The target is an HPr-rel-A system PqqD family protein from Gammaproteobacteria.

Target sequence: MDDSERLPRRAVLARLAISESGFVFDPTTGHSFIVNETGLVVLRRLQAGSPMRDLIVTLQDDYDAAPAELERDVLEFVGSLRKLVDAQ

Starting binder, a nanobody numbered sequentially along its chain: QVQLVESGGGLVQAGGSLRLSCAASGFTNEIGRMAWYRQAPGKEREWVAAIILIGGTKRYADSVKGRFTISRDNAKNTVYLQMNSLKPEDTAVYYCNVLEIETPFLLIIYWGQGTQVTVSA

Predicted starting complex, target first:
């Protein structure tokens, strides 16, 4: 799976205004959305440049959950995030 | 396409009542929360009331408790705000707010265009 095809570009991630409570505002598109605690961890790691495989492994350690379900949820989240920030 | 259509605003004398409606359509995913916010001239937008669609929990700002009631039509994605014992301080543009559950980690925020409520002395 190619990260460049799935992830928003790093400049796009850097422009997002993210609150500690998980409120996210994209000043370029005008979109606002809310991420939960897990989504905030994912978003922060993506902003820091973490490869998707590394971030998924780290989350699996924290969650003690079924690995396939977590990976699916992360991929779904990233896909939706890309659509929201690239919708212009 | 997603649409939020507010209605029911208007001019009313203090002590009167109004009922606001917000019809939500065009959503492809579950709606998690519907809410009302208001913004008076020169002031920040403030939360008024909300209903969590799963479970039906209702919450109100202290300034409207006992006077305002939020409700929904279960057959349609429509939320209502019954406003009783209106005061001039309730004068504001009232906005419908919807949180759509996009993924387990992400909610999309939608706003209506607003409906004016004016309460005269």
């Amino acid at each position: 799976m190619d990260d460049s095809e799935r992830l928003p570009r790093r400049a796009v991630l850097a422009r997002l205004a993210i609150s500690e409570s998980g409120f996210v505002f994209d000043p370029t598109t005008g979109h606002s959305f809310i991420v939960n605690e897990t989504g905030l961890v994912v978003l922060r790691r993506l902003q820091a440049g973490s490869p998707m495989r590394d971030l998924i492994v780290t989350l699996q350690d924290d969650y003690d959950a079924a690995p396939a379900e977590l990976e699916r949820d992360v991929l779904e989240f990233v896909g939706s995030l890309r659509k929201l920030v690239d919708a212009q | 396409q997603v649409q939020l259509v507010e209605s029911g605003g208007g001019l009313v004398q203090a002590g009167g009542s109004l009922r606001l409606s917000c019809a939500a359509s065009g959503f492809t995913n579950e709606i998690g929360r519907m809410a009302w916010y208001r913004q008076a001239p020169g002031k920040e937008r403030e939360w008024v009331a909300a209903i969590i669609l799963i479970g039906g929990t209702k919450r109100y700002a202290d300034s409207v408790k006992g006077r305002f009631t939020i409700s929904r039509d279960n057959a349609k994605n429509t939320v209502y705000l019954q406003m009783n014992s209106l005061k001039p301080e309730d004068t504001a543009v009232y906005y419908c707010n919807v949180l759509e559950i996009e993924t387990p980690f992400l909610l999309i925020i939608y706003w209506g265009q607003g409906t004016q409520v004016t309460v005269s002395a």

Every structure and outcome below is a computed prediction, not a measurement.

## Mutant 1

Q: In the binder's CDR3 loop, Pro104 touches target Asp73, while Phe105 lies against target Asn36, Thr38, Gly39, Asp73, Val74 and Phe77. What do p.Pro104Ala and p.Phe105Met do to the strength of the complex?

A: They are predicted to strengthen it, and this mutant becomes the parent sequence. Ala104 loses the Asp73 contact, Met105 keeps all of phenylalanine's partners, and both retain backbone hydrogen bonds to Asn36. Added flexibility may improve the fit, but either edit could be responsible.

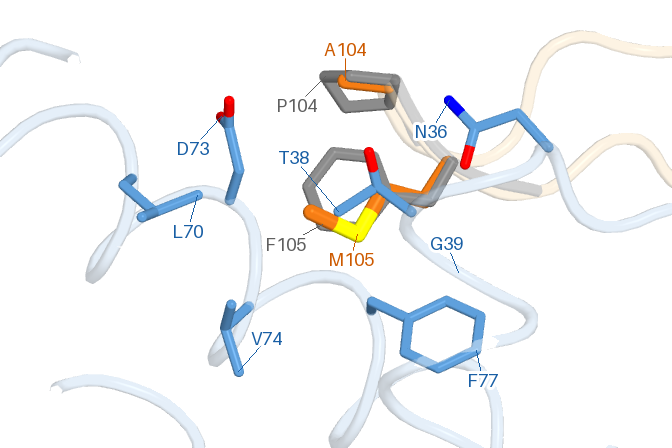
Edits p.Pro104Ala and p.Phe105Met near target Asn36, Asp73 and Phe77, with old side chains gray, new ones orange and target residues blue. These views use one predicted model apiece and draw its polar contacts as dashes; some don't hold up in repeat predictions, and the text doesn't count them.

## Mutant 2

Q: Binder Leu106 rests on target Phe33, Phe77 and Leu84. Does p.Leu106Tyr help, hurt or make no difference?

A: It hurts predicted binding badly, leaving no reliable bound structure. A rigid ring with a polar hydroxyl probably fits poorly among these hydrophobic residues.

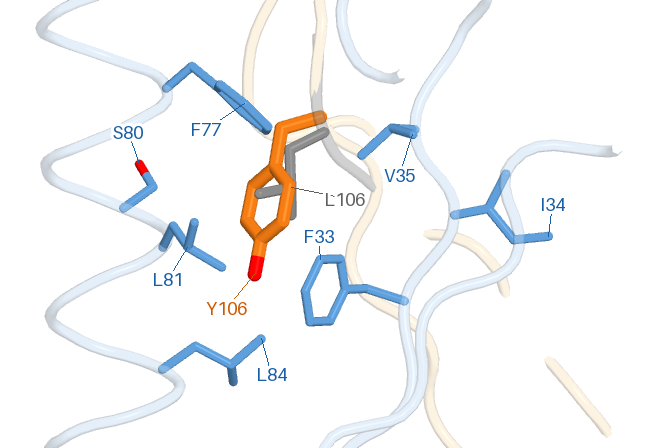
Edit p.Leu106Tyr beside target Phe33, Phe77 and Leu84.

## Mutant 3

Q: Binder Glu102 touches target Ser80. Binder Ile109 covers target Phe23, Ser32, Phe33 and Ile34, with a backbone hydrogen bond to Ser32. How do p.Glu102Asp and p.Ile109Leu affect the bound state?

A: The modelled bound state is greatly destabilised, and its geometry becomes uncertain. Aspartate has less reach, and leucine lacks the beta branching that suits a strand. Either conservative edit could be the cause.

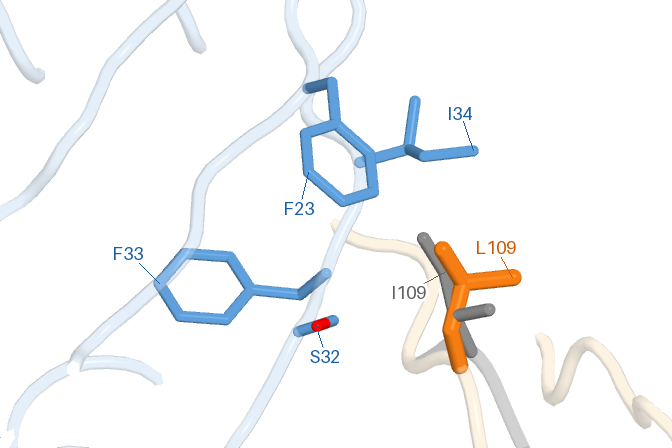
Edit p.Ile109Leu beside target Phe23, Ser32, Phe33 and Ile34.

## Mutant 4

Q: Binder Met105 nestles against the target's helices, and Ile109 against its strands. Do p.Met105Lys and p.Ile109Asn weaken or strengthen binding?

A: They sharply weaken predicted binding, and the binder cannot be placed with confidence. Putting charged and polar groups at two hydrophobic contacts likely costs both packing and favorable interactions with water.

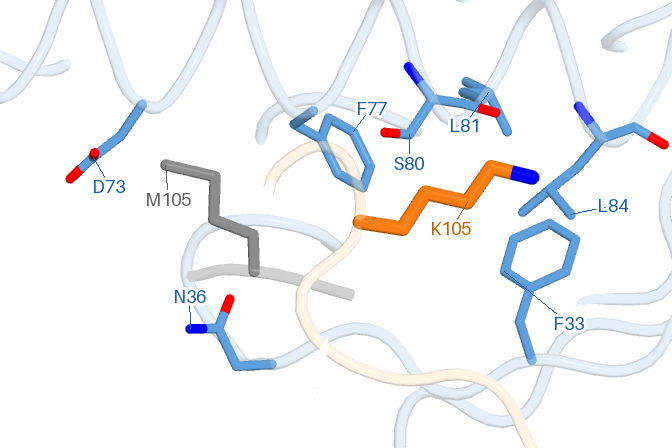
Edit p.Met105Lys, laid onto the parent sequence's pose, with target Asn36, Asp73 and Phe77.

## Mutant 5

Q: Binder Leu106 touches target Phe33, Phe77 and Leu84, and binder Ile108 also meets Leu84. What happens to affinity with p.Leu106Trp and p.Ile108Ser?

A: Predicted affinity falls steeply, with no trustworthy complex. Tryptophan may be too bulky, echoing tyrosine, although serine also removes hydrophobic cover from Leu84.

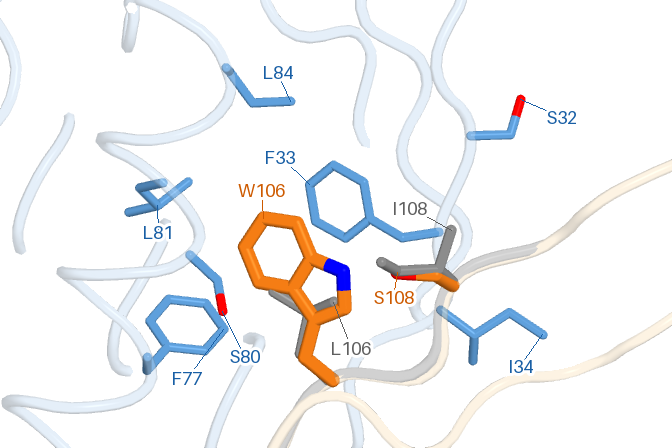
Edits p.Leu106Trp and p.Ile108Ser near target Phe33, Phe77 and Leu84.

## Mutant 6

Q: Binder Met105 contacts target Val74 and Phe77 among others, while Ile109 lies across target Phe23 and Ile34. How is binding affected by p.Met105Asn and p.Ile109Met?

A: Very negatively, in the prediction, which finds no convincing arrangement. Asparagine is short and polar for its site, and methionine lacks isoleucine's branched shape. Their effects cannot be separated.

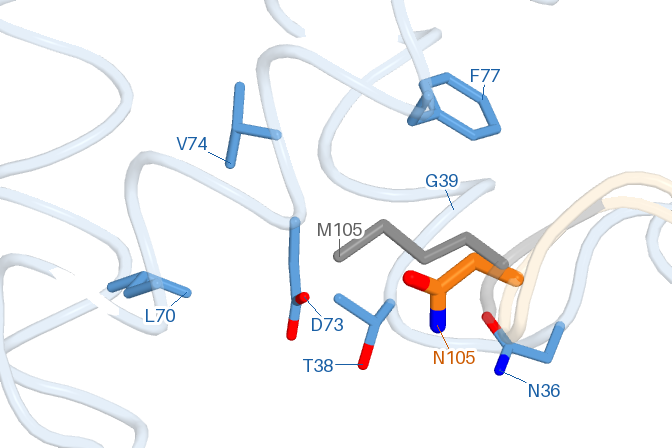
Edit p.Met105Asn near target Asn36, Val74 and Phe77.

## Mutant 7

Q: Binder Leu99 touches target Ile34, and Ile108 touches target Leu84. What do p.Leu99Tyr and p.Ile108Val do to the strength of the complex?

A: Nothing notable is predicted, so the parent sequence stays. Both new residues keep the old partners, suggesting that these positions accept some variation in size.

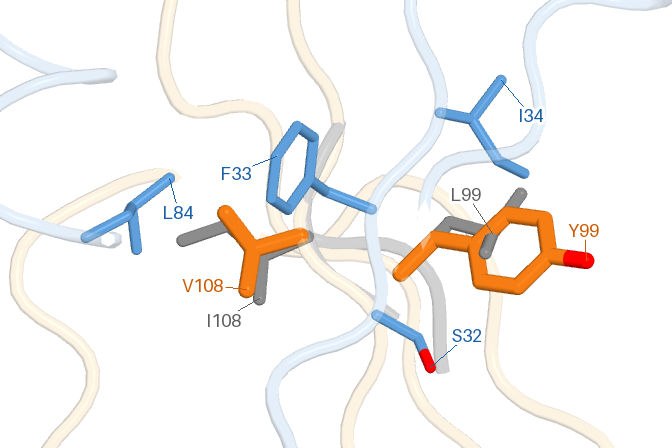
Edits p.Leu99Tyr and p.Ile108Val with target Ile34 and Leu84.

## Mutant 8

Q: Binder Leu106 sits between target Phe33 on a strand and Phe77 and Leu84 on a helix. Is p.Leu106Met helpful, harmful or neutral?

A: It is predicted to help, and the parent sequence takes it on. Met106 keeps both phenylalanines and trades Leu84 for target Ser80 and Leu81. Its slender, flexible chain probably reaches into space that rings cannot fit.

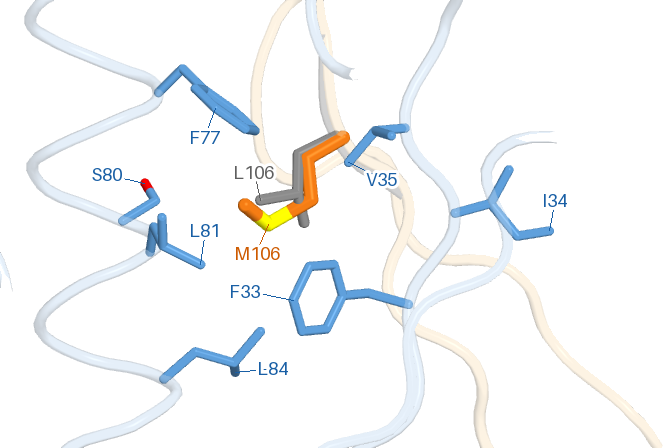
Edit p.Leu106Met among target Phe33, Phe77, Ser80 and Leu81.

## Mutant 9

Q: Binder Leu99 leans on target Ile34, to which binder Leu107 makes a backbone hydrogen bond. How would you characterise the impact of p.Leu99Val and p.Leu107Phe on the bound state?

A: It is strongly destabilised in the model. Val99 has no lasting target contact, while Phe107 keeps the hydrogen bond and adds packing on Ile34. Valine may be too short, or the ring may disturb the loop.

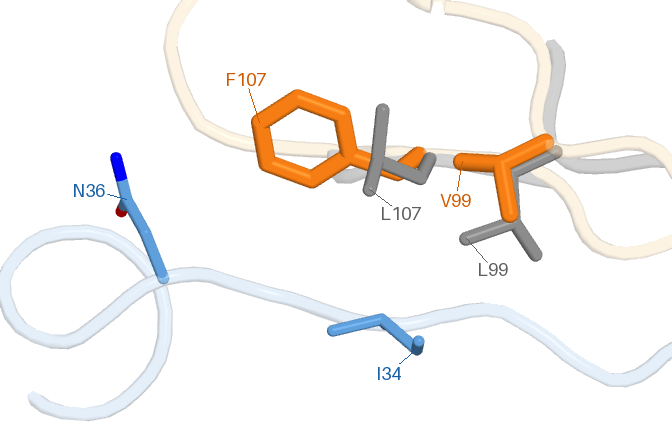
Edits p.Leu99Val and p.Leu107Phe near target Ile34 and Asn36.

## Mutant 10

Q: Binder Leu107 bonds to the backbone of target Ile34, and Ile108 rests on target Leu84. Do p.Leu107Ile and p.Ile108Lys weaken or strengthen binding?

A: They weaken predicted binding. Ile107 keeps the backbone bond, and Lys108 still touches Leu84 while gaining packing and a hydrogen bond with target His31. However, binder Leu99 loses Ile34 and binder Glu102 loses Ser80, suggesting a loop shift that outweighs the gain.

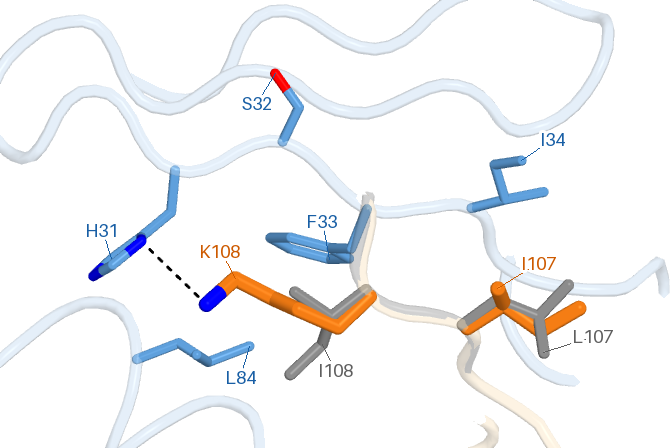
Edits p.Leu107Ile and p.Ile108Lys near target His31, Ile34 and Leu84.

## Mutant 11

Q: Binder Glu102 touches target Ser80, and Met106 meets target Phe33, Phe77, Ser80 and Leu81. What happens to affinity when p.Glu102Arg and p.Met106Phe are introduced?

A: Expected affinity drops heavily, and no dependable pose remains. Another ring at 106 accompanies another large loss, which points to crowding, though the charge reversal at 102 may contribute.

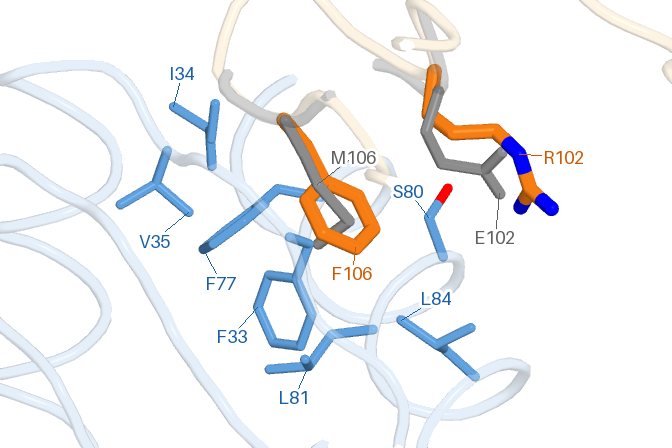
Edits p.Glu102Arg and p.Met106Phe near target Phe33, Phe77 and Ser80.

## Mutant 12

Q: Binder Thr103 lies against target Glu76 and Phe77, while Leu107 pairs with the backbone of target Ile34. How is binding affected by p.Thr103Ser and p.Leu107Phe?

A: Negatively, according to the model. Ser103 keeps Glu76 but loses Phe77, and Phe107 makes only the backbone bond. Threonine's missing methyl may matter, but Phe107 is also suspect, having now appeared in two poorer mutants.

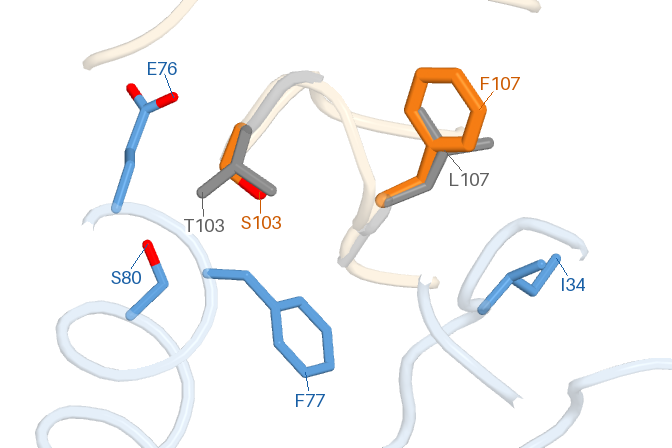
Edits p.Thr103Ser and p.Leu107Phe with target Ile34, Glu76 and Phe77.

## Mutant 13

Q: Binder Gly32, in CDR1, has no stable target contact, and Thr103 touches target Glu76 and Phe77. What do p.Gly32Tyr and p.Thr103Asn do to the strength of the complex?

A: They strengthen the predicted complex, and both enter the parent sequence. Asn103 exchanges threonine's packing for a hydrogen bond to target Ser80, a natural pairing of amide and hydroxyl. That may explain the gain, although Tyr32, still without a target partner, could act indirectly.

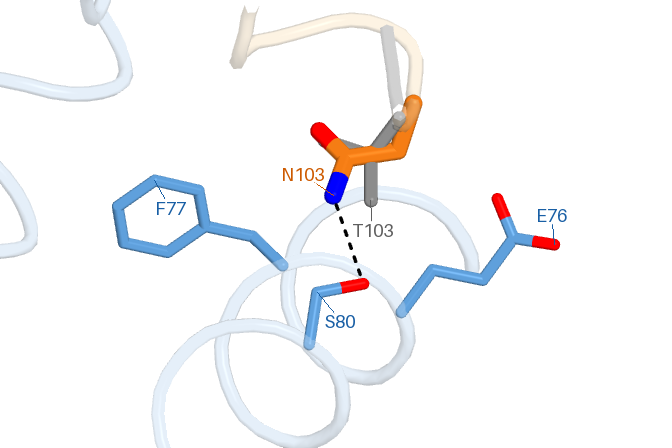
Edit p.Thr103Asn beside target Glu76, Phe77 and Ser80.

## Mutant 14

Q: Binder Gly55, in CDR2, makes no regular contact with the target. Does p.Gly55Ser help, hurt or do neither?

A: It is predicted to be neutral and is not kept. Ser55 also stays clear of the target, which probably explains the indifference.

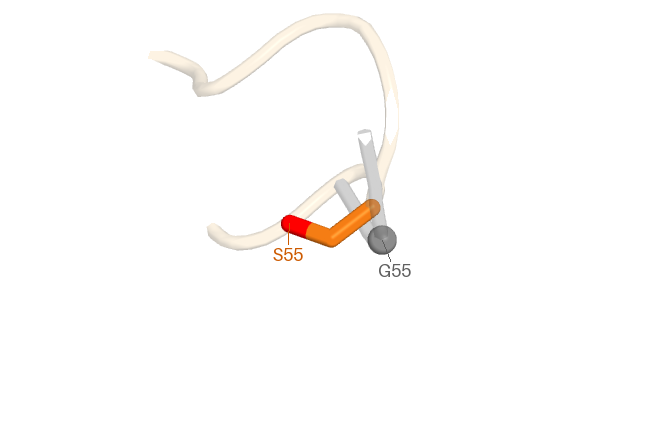
Edit p.Gly55Ser, with no target residue close enough to draw.

## Mutant 15

Q: Binder Leu107 hydrogen-bonds to the backbone of target Ile34, and Ile108 contacts target Leu84. What impact do p.Leu107Pro and p.Ile108Val have on the bound state?

A: The computed bound state is severely destabilised, with no credible docking position. Proline lacks a backbone NH and bends the chain, so it likely disrupts the strand pairing. Valine at 108 was tolerated in mutant 7.

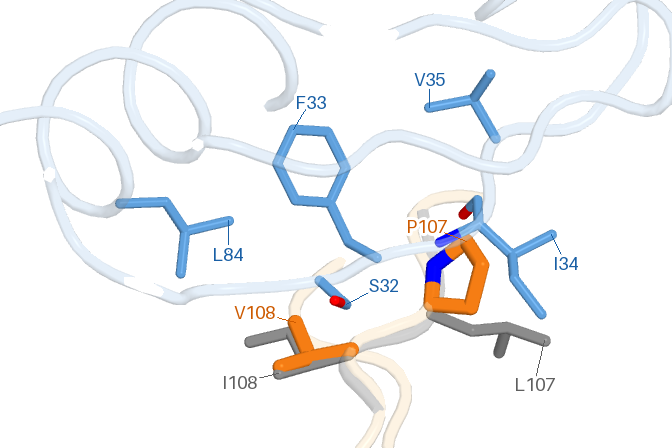
Edits p.Leu107Pro and p.Ile108Val, laid onto the parent sequence's pose, near target Ile34 and Leu84.

## Mutant 16

Q: Binder Ile108 sits against target Leu84. Does p.Ile108Val alone weaken or strengthen binding?

A: Neither; predicted binding is steady, and the parent sequence stands. Val108 still reaches Leu84, and binder Glu102 gains a salt bridge to target Lys83 without an overall benefit. This points to proline as the problem in mutant 15.

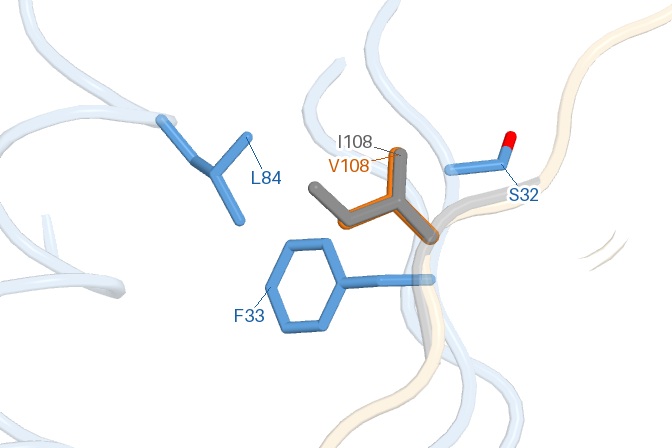
Edit p.Ile108Val beside target Ser32, Phe33 and Leu84.

## Mutant 17

Q: Binder Gly55 lies away from the target, while Glu102 now both touches and hydrogen-bonds to target Ser80. What happens to affinity with p.Gly55Ser and p.Glu102Arg?

A: Predicted affinity falls. Ser55 finds no partner, and Arg102 touches Ser80 without the hydrogen bond. Since p.Gly55Ser alone is neutral, arginine is the likely cause, perhaps also because its positive charge sits near target Lys83.

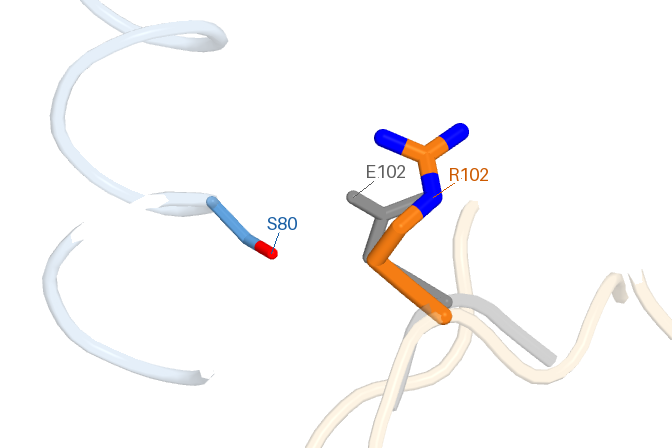
Edit p.Glu102Arg beside target Ser80.

## Mutant 18

Q: Binder Gly55 has no target partner, and Ile108 touches target Leu84. How is binding affected by p.Gly55Ser and p.Ile108Val together?

A: It hardly is, in the prediction, and neither edit is retained. Ser55 remains out of contact and Val108 keeps Leu84, matching their separate behavior.

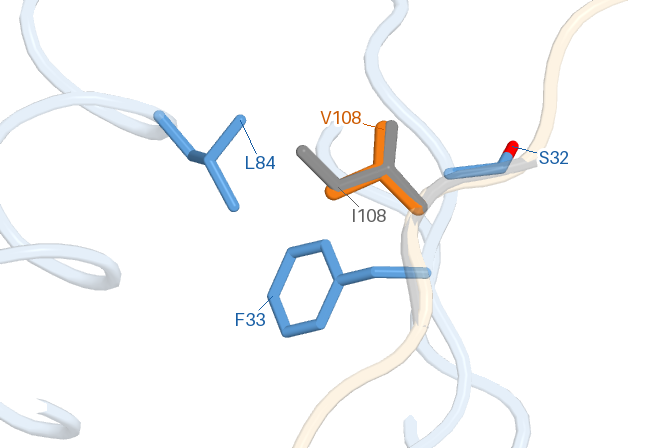
Edit p.Ile108Val near target Ser32, Phe33 and Leu84.

## What the target wants

The best design is mutant 13, carrying p.Gly32Tyr, p.Thr103Asn, p.Pro104Ala, p.Phe105Met and p.Leu106Met. It is predicted to bind far better than the starting binder, though confidence in its interface is only moderate.

Final sequence: QVQLVESGGGLVQAGGSLRLSCAASGFTNEIYRMAWYRQAPGKEREWVAAIILIGGTKRYADSVKGRFTISRDNAKNTVYLQMNSLKPEDTAVYYCNVLEIENAMMLIIYWGQGTQVTVSA

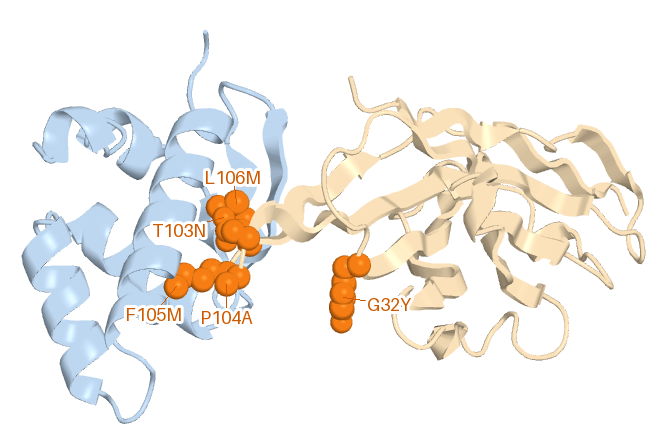
The whole final complex, with the target pale blue, the binder pale orange and side chains that differ from the start as orange spheres.

The predictions favor a CDR3 that pairs like a strand with the target, using the backbones of binder residues 105, 107 and 109 to bond to target Asn36, Ile34 and Ser32. They also favor flexible hydrophobic side chains at 105 and 106: Met105, following Ala104, lies against target Val74 and Phe77, and Met106 fits among target Phe33, Phe77, Leu81 and Leu84. Nearby, binder Glu102 and Asn103 supply hydrogen bonds to target Ser80.

Leucine at binder position 107 and isoleucine at 109 are the safest choices, as every mutant replacing either fares worse, though always alongside another edit. Position 108 accepts isoleucine or valine, and 99 appears to take leucine or tyrosine. The predictions argue against aromatic rings at 106, proline at 107 and arginine at 102, and more tentatively against polar or charged residues at 105, 108 and 109.